# A minibinder on the sheet edge of PaaI

The surface this binder covers is a β-strand of its target, the hydroxyphenylacetyl-CoA thioesterase PaaI from an Alphaproteobacteria bacterium, along with the adjoining sheet and nearby loops. The binder has 70 residues. All structures and binding outcomes here are predictions from modelled interfaces, and none is measured.

Target sequence: MTIEDARNNFAQKVIQSLHAKDETARSLGISIDAAGMGWCKINMVVRDDMVNGHSVAHGGFIFTLADTAMAYASNGENNQTLAQHCQITFISPGKQGETLVAAAREVSRTNRNGLFDVEVRGKNERLIAAFRGATRTIKGQTDPDLGEAPKTI

Starting binder: MVELSEAQIEEIVDFLLKNPGAPYEFNSGGKQIVHMFQPLSEYDDDPDSDEETREFLRQNIKSHVERLNQ

Predicted starting complex, target first:
């Protein structure tokens, strides 16, 4: 097993631990499709109670899905990391019954600051929203039972 | 195409700092764009200065616009 594989496996454990404690994600039906160090893919079905009067998903649910994807992707090293600044651009509507996939990836990380892109896509890879968030790593471990990530050096 | 002048970027930054947690919402290039800033002062024992935070927000806004226009 390569160091890259070991780091991805570790990140998956941290992200699954976060997800297990995430009452908002559970309430929204958010599931993890895949995860690794600095990235994840999660999904949510647009339920009947998530749409507005035009039968399209409320932007707040799209934002929450994207924000959750960044929260998981940014905590893979097990250093407690919080969102500071989030920007979302709504490209096309999420439709009732549609499965939306948020794919988060690290764009850069310098010391305690991280920058992540999240794309939310629906049926046929249609782009629903583009999200960029900035994170701040603070004191503590995300899951203290998991210890330190395998190091690249 | 999304376009923001330097003055518009400063307006967004000023709003976010004055109204933490509140969304700033606008339309550009036919797209709805929302910004949110969550100060971490209660959780971070070494927070950035006000000017560092402003520069942080400016760069984040500019980079998102660049990404949207690719």
């Amino acid at each position: 097993m390569t160091i890259e594989d070991a780091r991805n496996n570790f990140a998956q454990k941290v992200i699954q631990s976060l997800h297990a404690k995430d009452e908002t994600a559970r309430s929204l039906g958010i599931s993890i499709d895949a995860a690794g160090m600095g990235w994840c893919k999660i999904n949510m079905v647009v339920r009947d109670d998530m749409v507005n009067g035009h039968s399209v998903a409320h932007g707040g649910f799209i934002f929450t899905l994207a924000d959750t994807a960044m929260a998981y992707a940014s905590n893979g090293e097990n250093n407690q990391t919080l969102a500071q600044h989030c920007q979302i651009t709504f490209i096309s509507p999420g439709k009732q019954g549609e499965t939306l996939v948020a794919a988060a990836r690290e764009v850069s990380r310098t010391n305690r600051n991280g920058l992540f892109d999240v794309e939310v896509r629906g049926k046929n890879e249609r782009l629903i929203a583009a999200f960029r968030g900035a994170t701040r790593t603070i004191k503590g471990q995300t899951d203290p039972d998991l210890g330190e990530a395998p190091k690249t050096i | 195409m999304v376009e923001l002048s330097e003055a518009q970027i400063e307006e967004i930054v000023d709003f976010l700092l004055k109204n933490p947690g509140a969304p700033y919402e606008f339309n550009s290039g036919g797209k709805q764009i929302v910004h949110m800033f969550q100060p971490l002062s209660e959780y971070d024992d070494d927070p950035d200065s006000d000017e560092e935070t402003r520069e942080f927000l400016r760069q984040n806004i500019k980079s998102h616009v660049e990404r949207l226009n690719q």

The binder's second strand pairs with the target through backbone hydrogen bonds to Gln84, Cys86, Ile88 and Phe90. An acidic binder loop then meets target Arg112 and Arg136, and the binder's second helix lies across the sheet. Each design is built on the current lead, initially this starting binder, and compared with it. Substitutions are always in the binder.

## The paired strand and the helix beside it

The first design carries Lys31 to Gly and Leu57 to Ala, and is predicted to be strongly affinity-reducing. Lys31, on the strand, packs against target Thr89 and Ile91, while helix residue Leu57 rests on target His85. The small replacements only graze the target, and binder Phe56 also loses His85. A few contacts form elsewhere, but lost packing at either site could explain the drop.

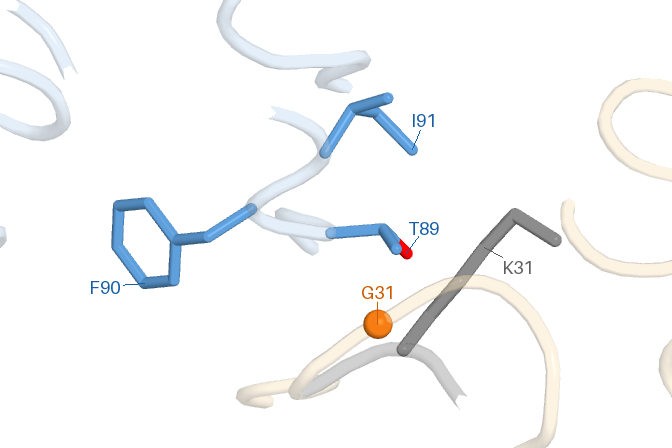
Lys31 to Gly near target Thr89, Phe90 and Ile91, with the old side chain in gray, the new residue in orange and the target in blue. The close-ups each come from a single predicted structure, whose polar contacts are dashed; the discussion ignores those that don't recur across predictions.

When Ile33 to Val is introduced, predicted binding is essentially unchanged. Both β-branched residues suit a strand and pack on target Thr89, so isoleucine's extra carbon seems dispensable. The starting binder remains the current lead.

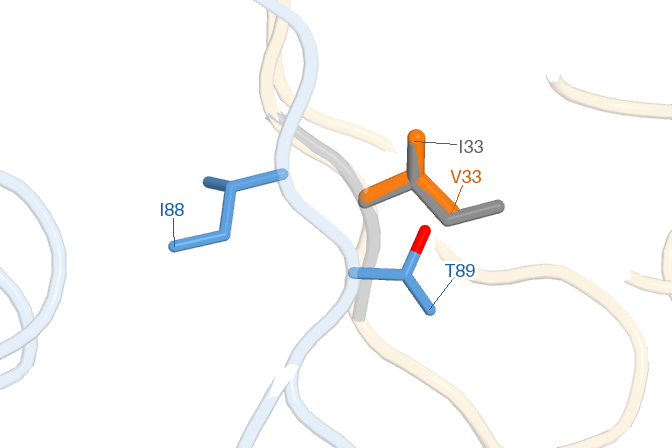
Ile33 to Val beside target Ile88 and Thr89.

Lys31 to Leu with Ile61 to Ala is favorable for predicted binding, and this becomes the current lead. Leucine keeps the packing on target Thr89 and Ile91, plausibly suiting that partly nonpolar patch better than a charged residue. Helix position 61 only brushes target His85 and Gln87 with either side chain, while binder Asn60 gains packing on His85. Neither substitution can be credited alone.

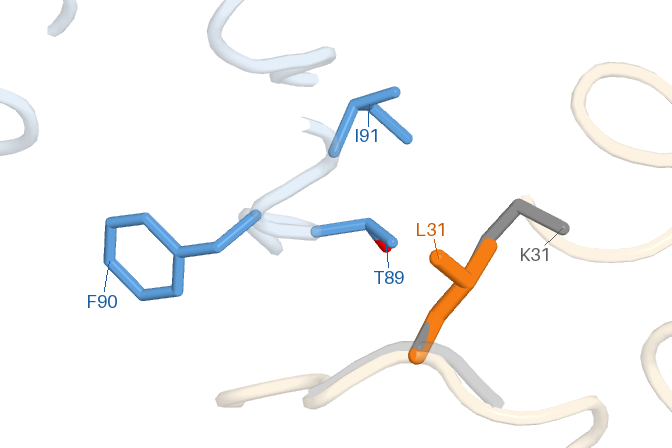
Lys31 to Leu with target Thr89, Phe90 and Ile91.

In this binder, Gln38 to Glu, Gln59 to Glu and Ala61 to Ile together reduce predicted binding. The contacts do not say why: position 38 keeps its backbone hydrogen bond to target Gln84, 59 has no lasting partner, and 61 stays marginal. Extra negative charge on an already acidic binder is one possibility.

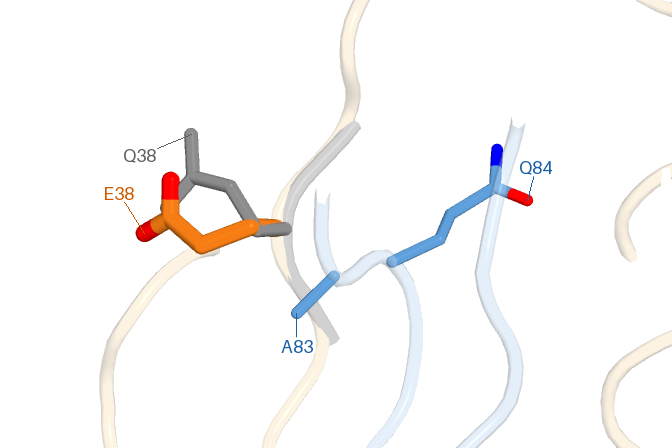
Gln38 to Glu alongside target Ala83 and Gln84.

## The acidic loop and its flanks

Asp44 to Glu is a gain for predicted binding and is carried forward. Both acids form salt bridges with target Arg112 and Arg136, but glutamate packs on Arg136 where aspartate packs on Ile138. Binder Tyr43 picks up Ile138, and binder Asp46 gives up its backbone hydrogen bond to Arg136. The gain belongs to this single substitution, probably because the extra methylene lets the acid lie along the arginine while keeping the charges paired.

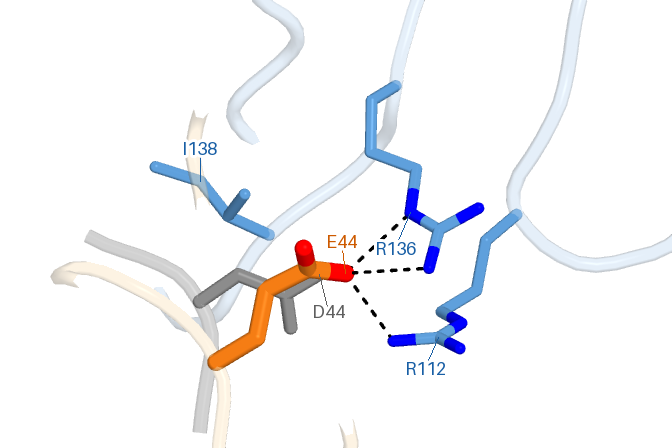
Asp44 to Glu among target Arg112, Arg136 and Ile138.

Against the current lead, the design with Leu31 to Ile, Phe37 to Leu and Leu68 to Phe ranks far lower for predicted binding. It yields no reliable bound structure, so its contacts cannot be read. In the lead, Leu31 and helix residue Leu68 both pack on target Thr89, and strand residue Phe37 covers target Gln84. All the replacements are hydrophobic, which suggests that shape matters at one or more of these sites.

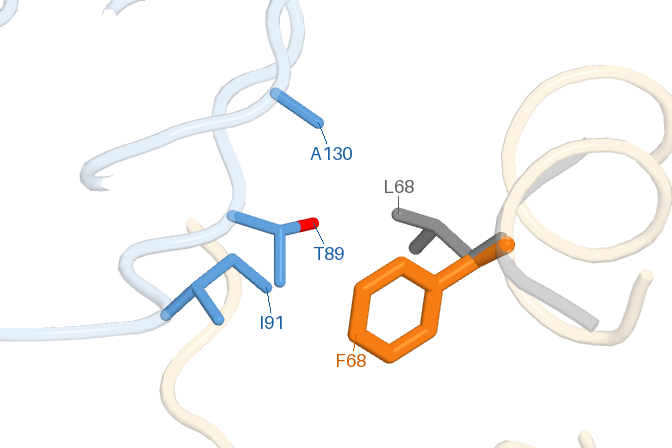
Leu68 to Phe with target Thr89, Ile91 and Ala130.

Combining Leu40 to Phe, Asp48 to Glu and Leu57 to Arg is also predicted to be strongly affinity-reducing, and the binder's placement is again uncertain. In the lead's loop, Leu40 fits against target Leu82, Gln84 and Arg136, and Asp48 pairs with Arg136. A ring might crowd that spot, or arginine might be a poor substitute for leucine against target His85.

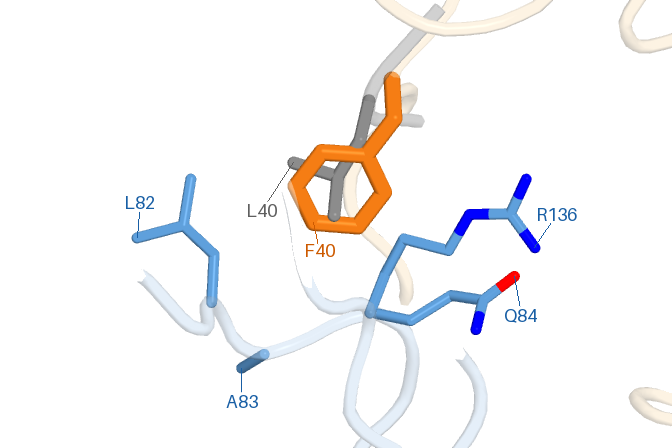
Leu40 to Phe near target Leu82, Ala83, Gln84 and Arg136.

When Gln32 to Asp, Glu44 to Pro and Ala61 to Pro are introduced, predicted binding is greatly weakened, with no dependable model of the complex. Gln32 ordinarily packs on target Phe90 and pairs with its backbone, and aspartate is a poor strand former. Proline removes the charge facing the target arginines at 44 and may break the helix at 61. Any of these could be responsible.

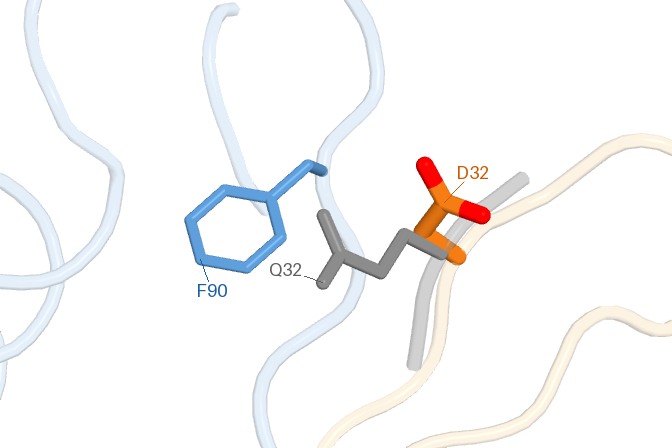
Gln32 to Asp next to target Phe90.

## The strand and helix over the target's sheet

His35 to Asn with Leu68 to Gly is unfavorable for predicted binding. On the strand, asparagine reproduces histidine's hydrogen bonds to target His85 and Gln87. Glycine, however, loses the packing on target Thr89, and further back along the helix Asn60 and Ser63 lose their hydrogen bonds to the target. The trouble more likely lies in the helix, where glycine is destabilizing.

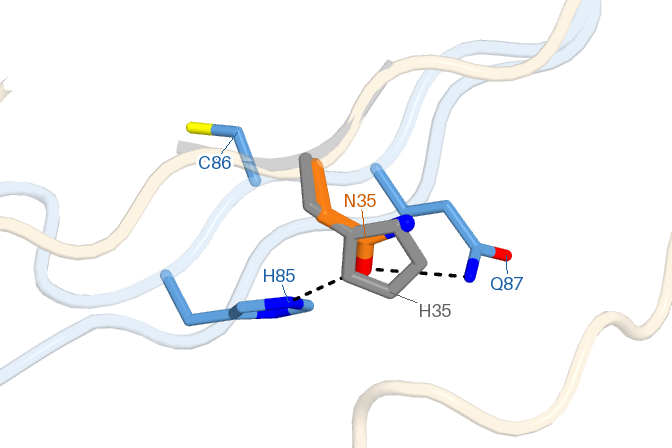
His35 to Asn with target His85, Cys86 and Gln87.

His35 to Thr together with Arg67 to Leu reduces predicted binding. Threonine still hydrogen-bonds to target His85, and trades the bond to Gln87 for one to the Cys86 backbone. Arg67, on the helix, forms salt bridges with target Asp117 and Glu119 and bonds to the Phe131 backbone, whereas leucine only packs on target Arg132. Losing that network probably outweighs any relief of repulsion between the arginines.

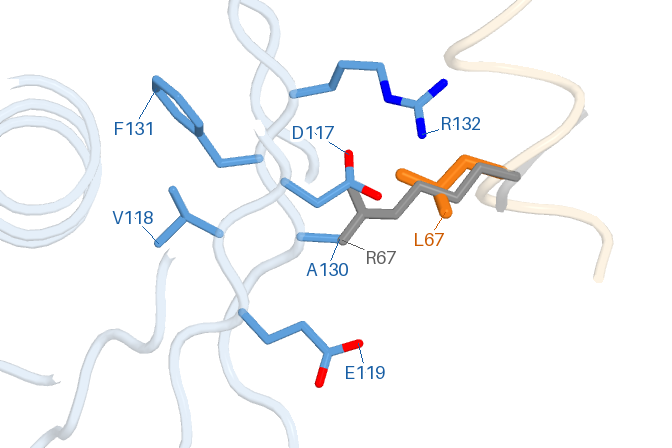
Arg67 to Leu facing target Asp117, Val118, Glu119, Ala130, Phe131 and Arg132.

The combination of Gln32 to Met, Asp48 to Glu and Leu68 to Ala is a large loss for predicted binding. Methionine preserves the contacts with target Phe90, and glutamate keeps the salt bridge to target Arg136. Alanine scarcely reaches target Thr89, while binder His64 loses target Arg132 and binder Arg67 loses the Phe131 backbone. A less well seated helix is plausible, although the other substitutions may contribute.

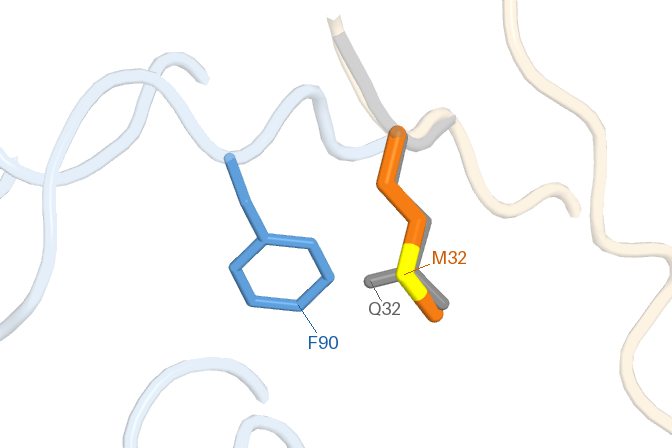
Gln32 to Met against target Phe90.

The design with His35 to Glu, Glu52 to Ala and Ala61 to Ile ranks higher for predicted binding and becomes the current lead. The contacts offer little explanation. Glu35 keeps the hydrogen bond to target His85 and the packing on Gln87, but not the bond to Gln87, and binder Met36 loses target Phe63. Position 52 has no stable target contact, though alanine may help its helix, and 61 remains peripheral. Restoring Ile61 has now accompanied both a loss and a gain, so its own effect is unclear.

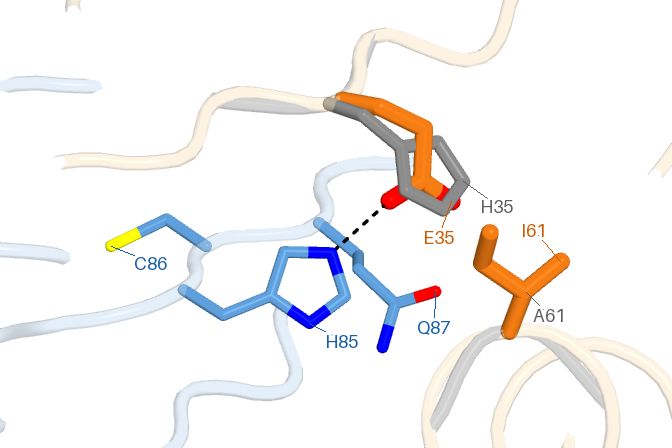
His35 to Glu and Ala61 to Ile around target His85, Cys86 and Gln87.

## Around target Gln84, His85 and the arginines

Phe37 to Ser with Leu57 to Ser is predicted to be strongly affinity-reducing. Ser37 gives up the packing on target Gln84, and Ser57 hardly reaches target His85. Binder Asn60 also loses its packing on His85, and binder Asp45 its salt bridge to target Lys139. These polar target residues appear to offer useful packing surfaces that serine is too short to cover.

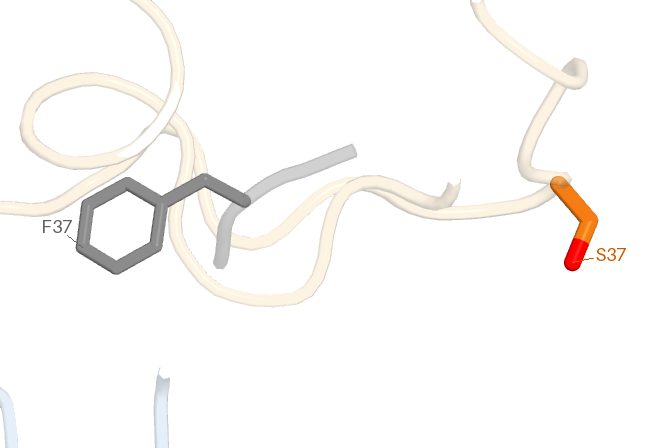
Phe37 to Ser, with the old binder superposed on the new pose and no target residue close enough to draw.

When Glu35 to Tyr, Glu44 to Tyr and Ser63 to Asp are introduced, predicted binding is much weaker, and no convincing pose emerges. In the lead these positions engage target His85, the Arg112 and Arg136 pair, and Arg132, respectively. Tyrosine adds bulk and cannot form the salt bridges of Glu44. Aspartate near Arg132 looks sensible, but this design cannot tell us its individual effect.

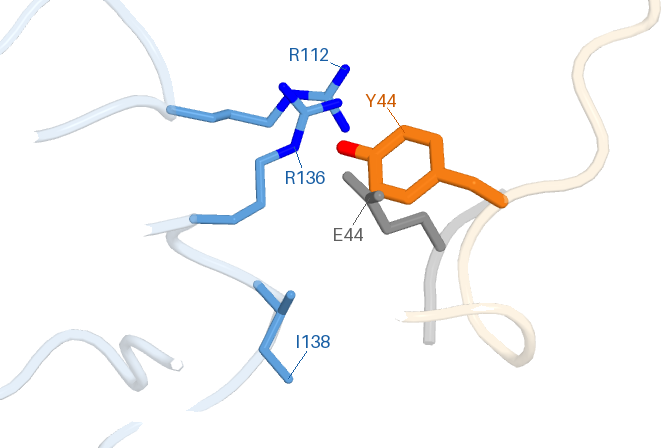
Glu44 to Tyr by target Arg112, Arg136 and Ile138, with the variant superposed on the earlier design's pose.

Phe37 to Ser with Asp48 to Tyr is very unfavorable for predicted binding. Serine again gives up the packing on target Gln84. Tyr48 packs there and bonds to the Gln84 backbone, but the salt bridge to target Arg136 is gone. Binder Asp45 and Asp46 also lose target Lys139 and Arg112, suggesting that the new contacts cannot make up for a loosened loop and the missing Phe37 ring.

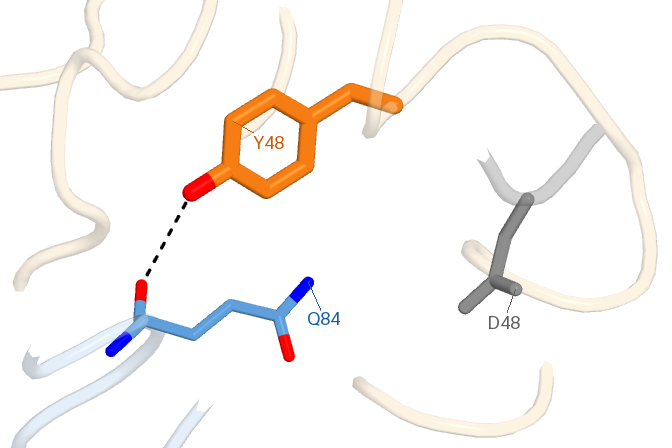
Asp48 to Tyr at target Gln84, with the old binder superposed on the new pose.

Together, Met36 to Gln, Phe56 to Thr and Asn60 to His do not appreciably alter predicted binding, so the current lead stays. Position 36 keeps its backbone bond to target Cys86. Threonine loses the ring's packing on target Gln84, His85 and Ala134, while His60 trades His85 for target Leu115 and keeps the backbone bond to Gln87. Binder Glu35 gains a bond to target Gln87, and binder Tyr43 packs on target Leu82. These gains may offset the losses.

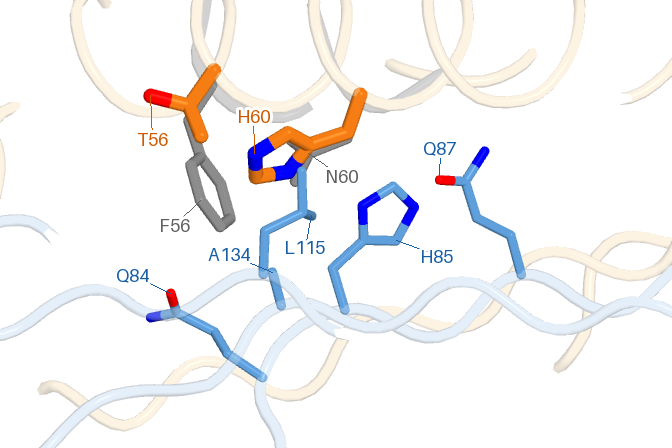
Asn60 to His and Phe56 to Thr with target Gln84, His85, Gln87, Leu115 and Ala134.

## What the PaaI surface asks of a binder

The best design overall carries Lys31 to Leu, His35 to Glu, Asp44 to Glu and Glu52 to Ala, with position 61 back at isoleucine. Its interface is modelled with confidence, and it is predicted to bind far better than the starting binder.

Final binder: MVELSEAQIEEIVDFLLKNPGAPYEFNSGGLQIVEMFQPLSEYEDDPDSDEATREFLRQNIKSHVERLNQ

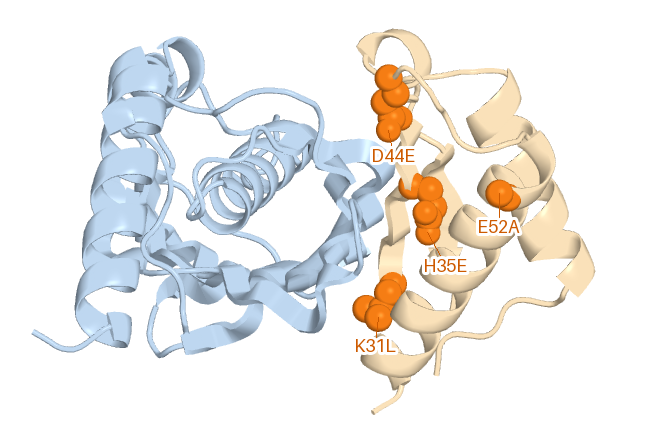
The final complex, with the target in pale blue, the binder in pale orange and side chains that differ from the start as orange spheres.

The predictions favor a strand paired through the backbones of binder positions 32, 34, 36 and 38, with substantial nonpolar side chains around it. Leu31, Ile or Val at 33, and Leu68 cover target Thr89, while Phe37 covers target Gln84 and Leu57 covers His85. Leu40 fits beside target Leu82. Phe56 appears more negotiable, at least when its neighbours change too.

They also favor matched charges: Glu44 and Asp48 facing the target's Arg112 and Arg136 patch, and Arg67 facing target Asp117 and Glu119. Position 35 does best in a design with glutamate bonded to target His85. Of the substitutions retained, only Glu44 is shown to help on its own.

The changes to avoid, judging from designs with several substitutions at once, are shrinking positions 31, 37, 57 or 68, removing the paired charges, adding bulky rings at 35, 40 or 68, and putting proline in the acidic loop or the helix.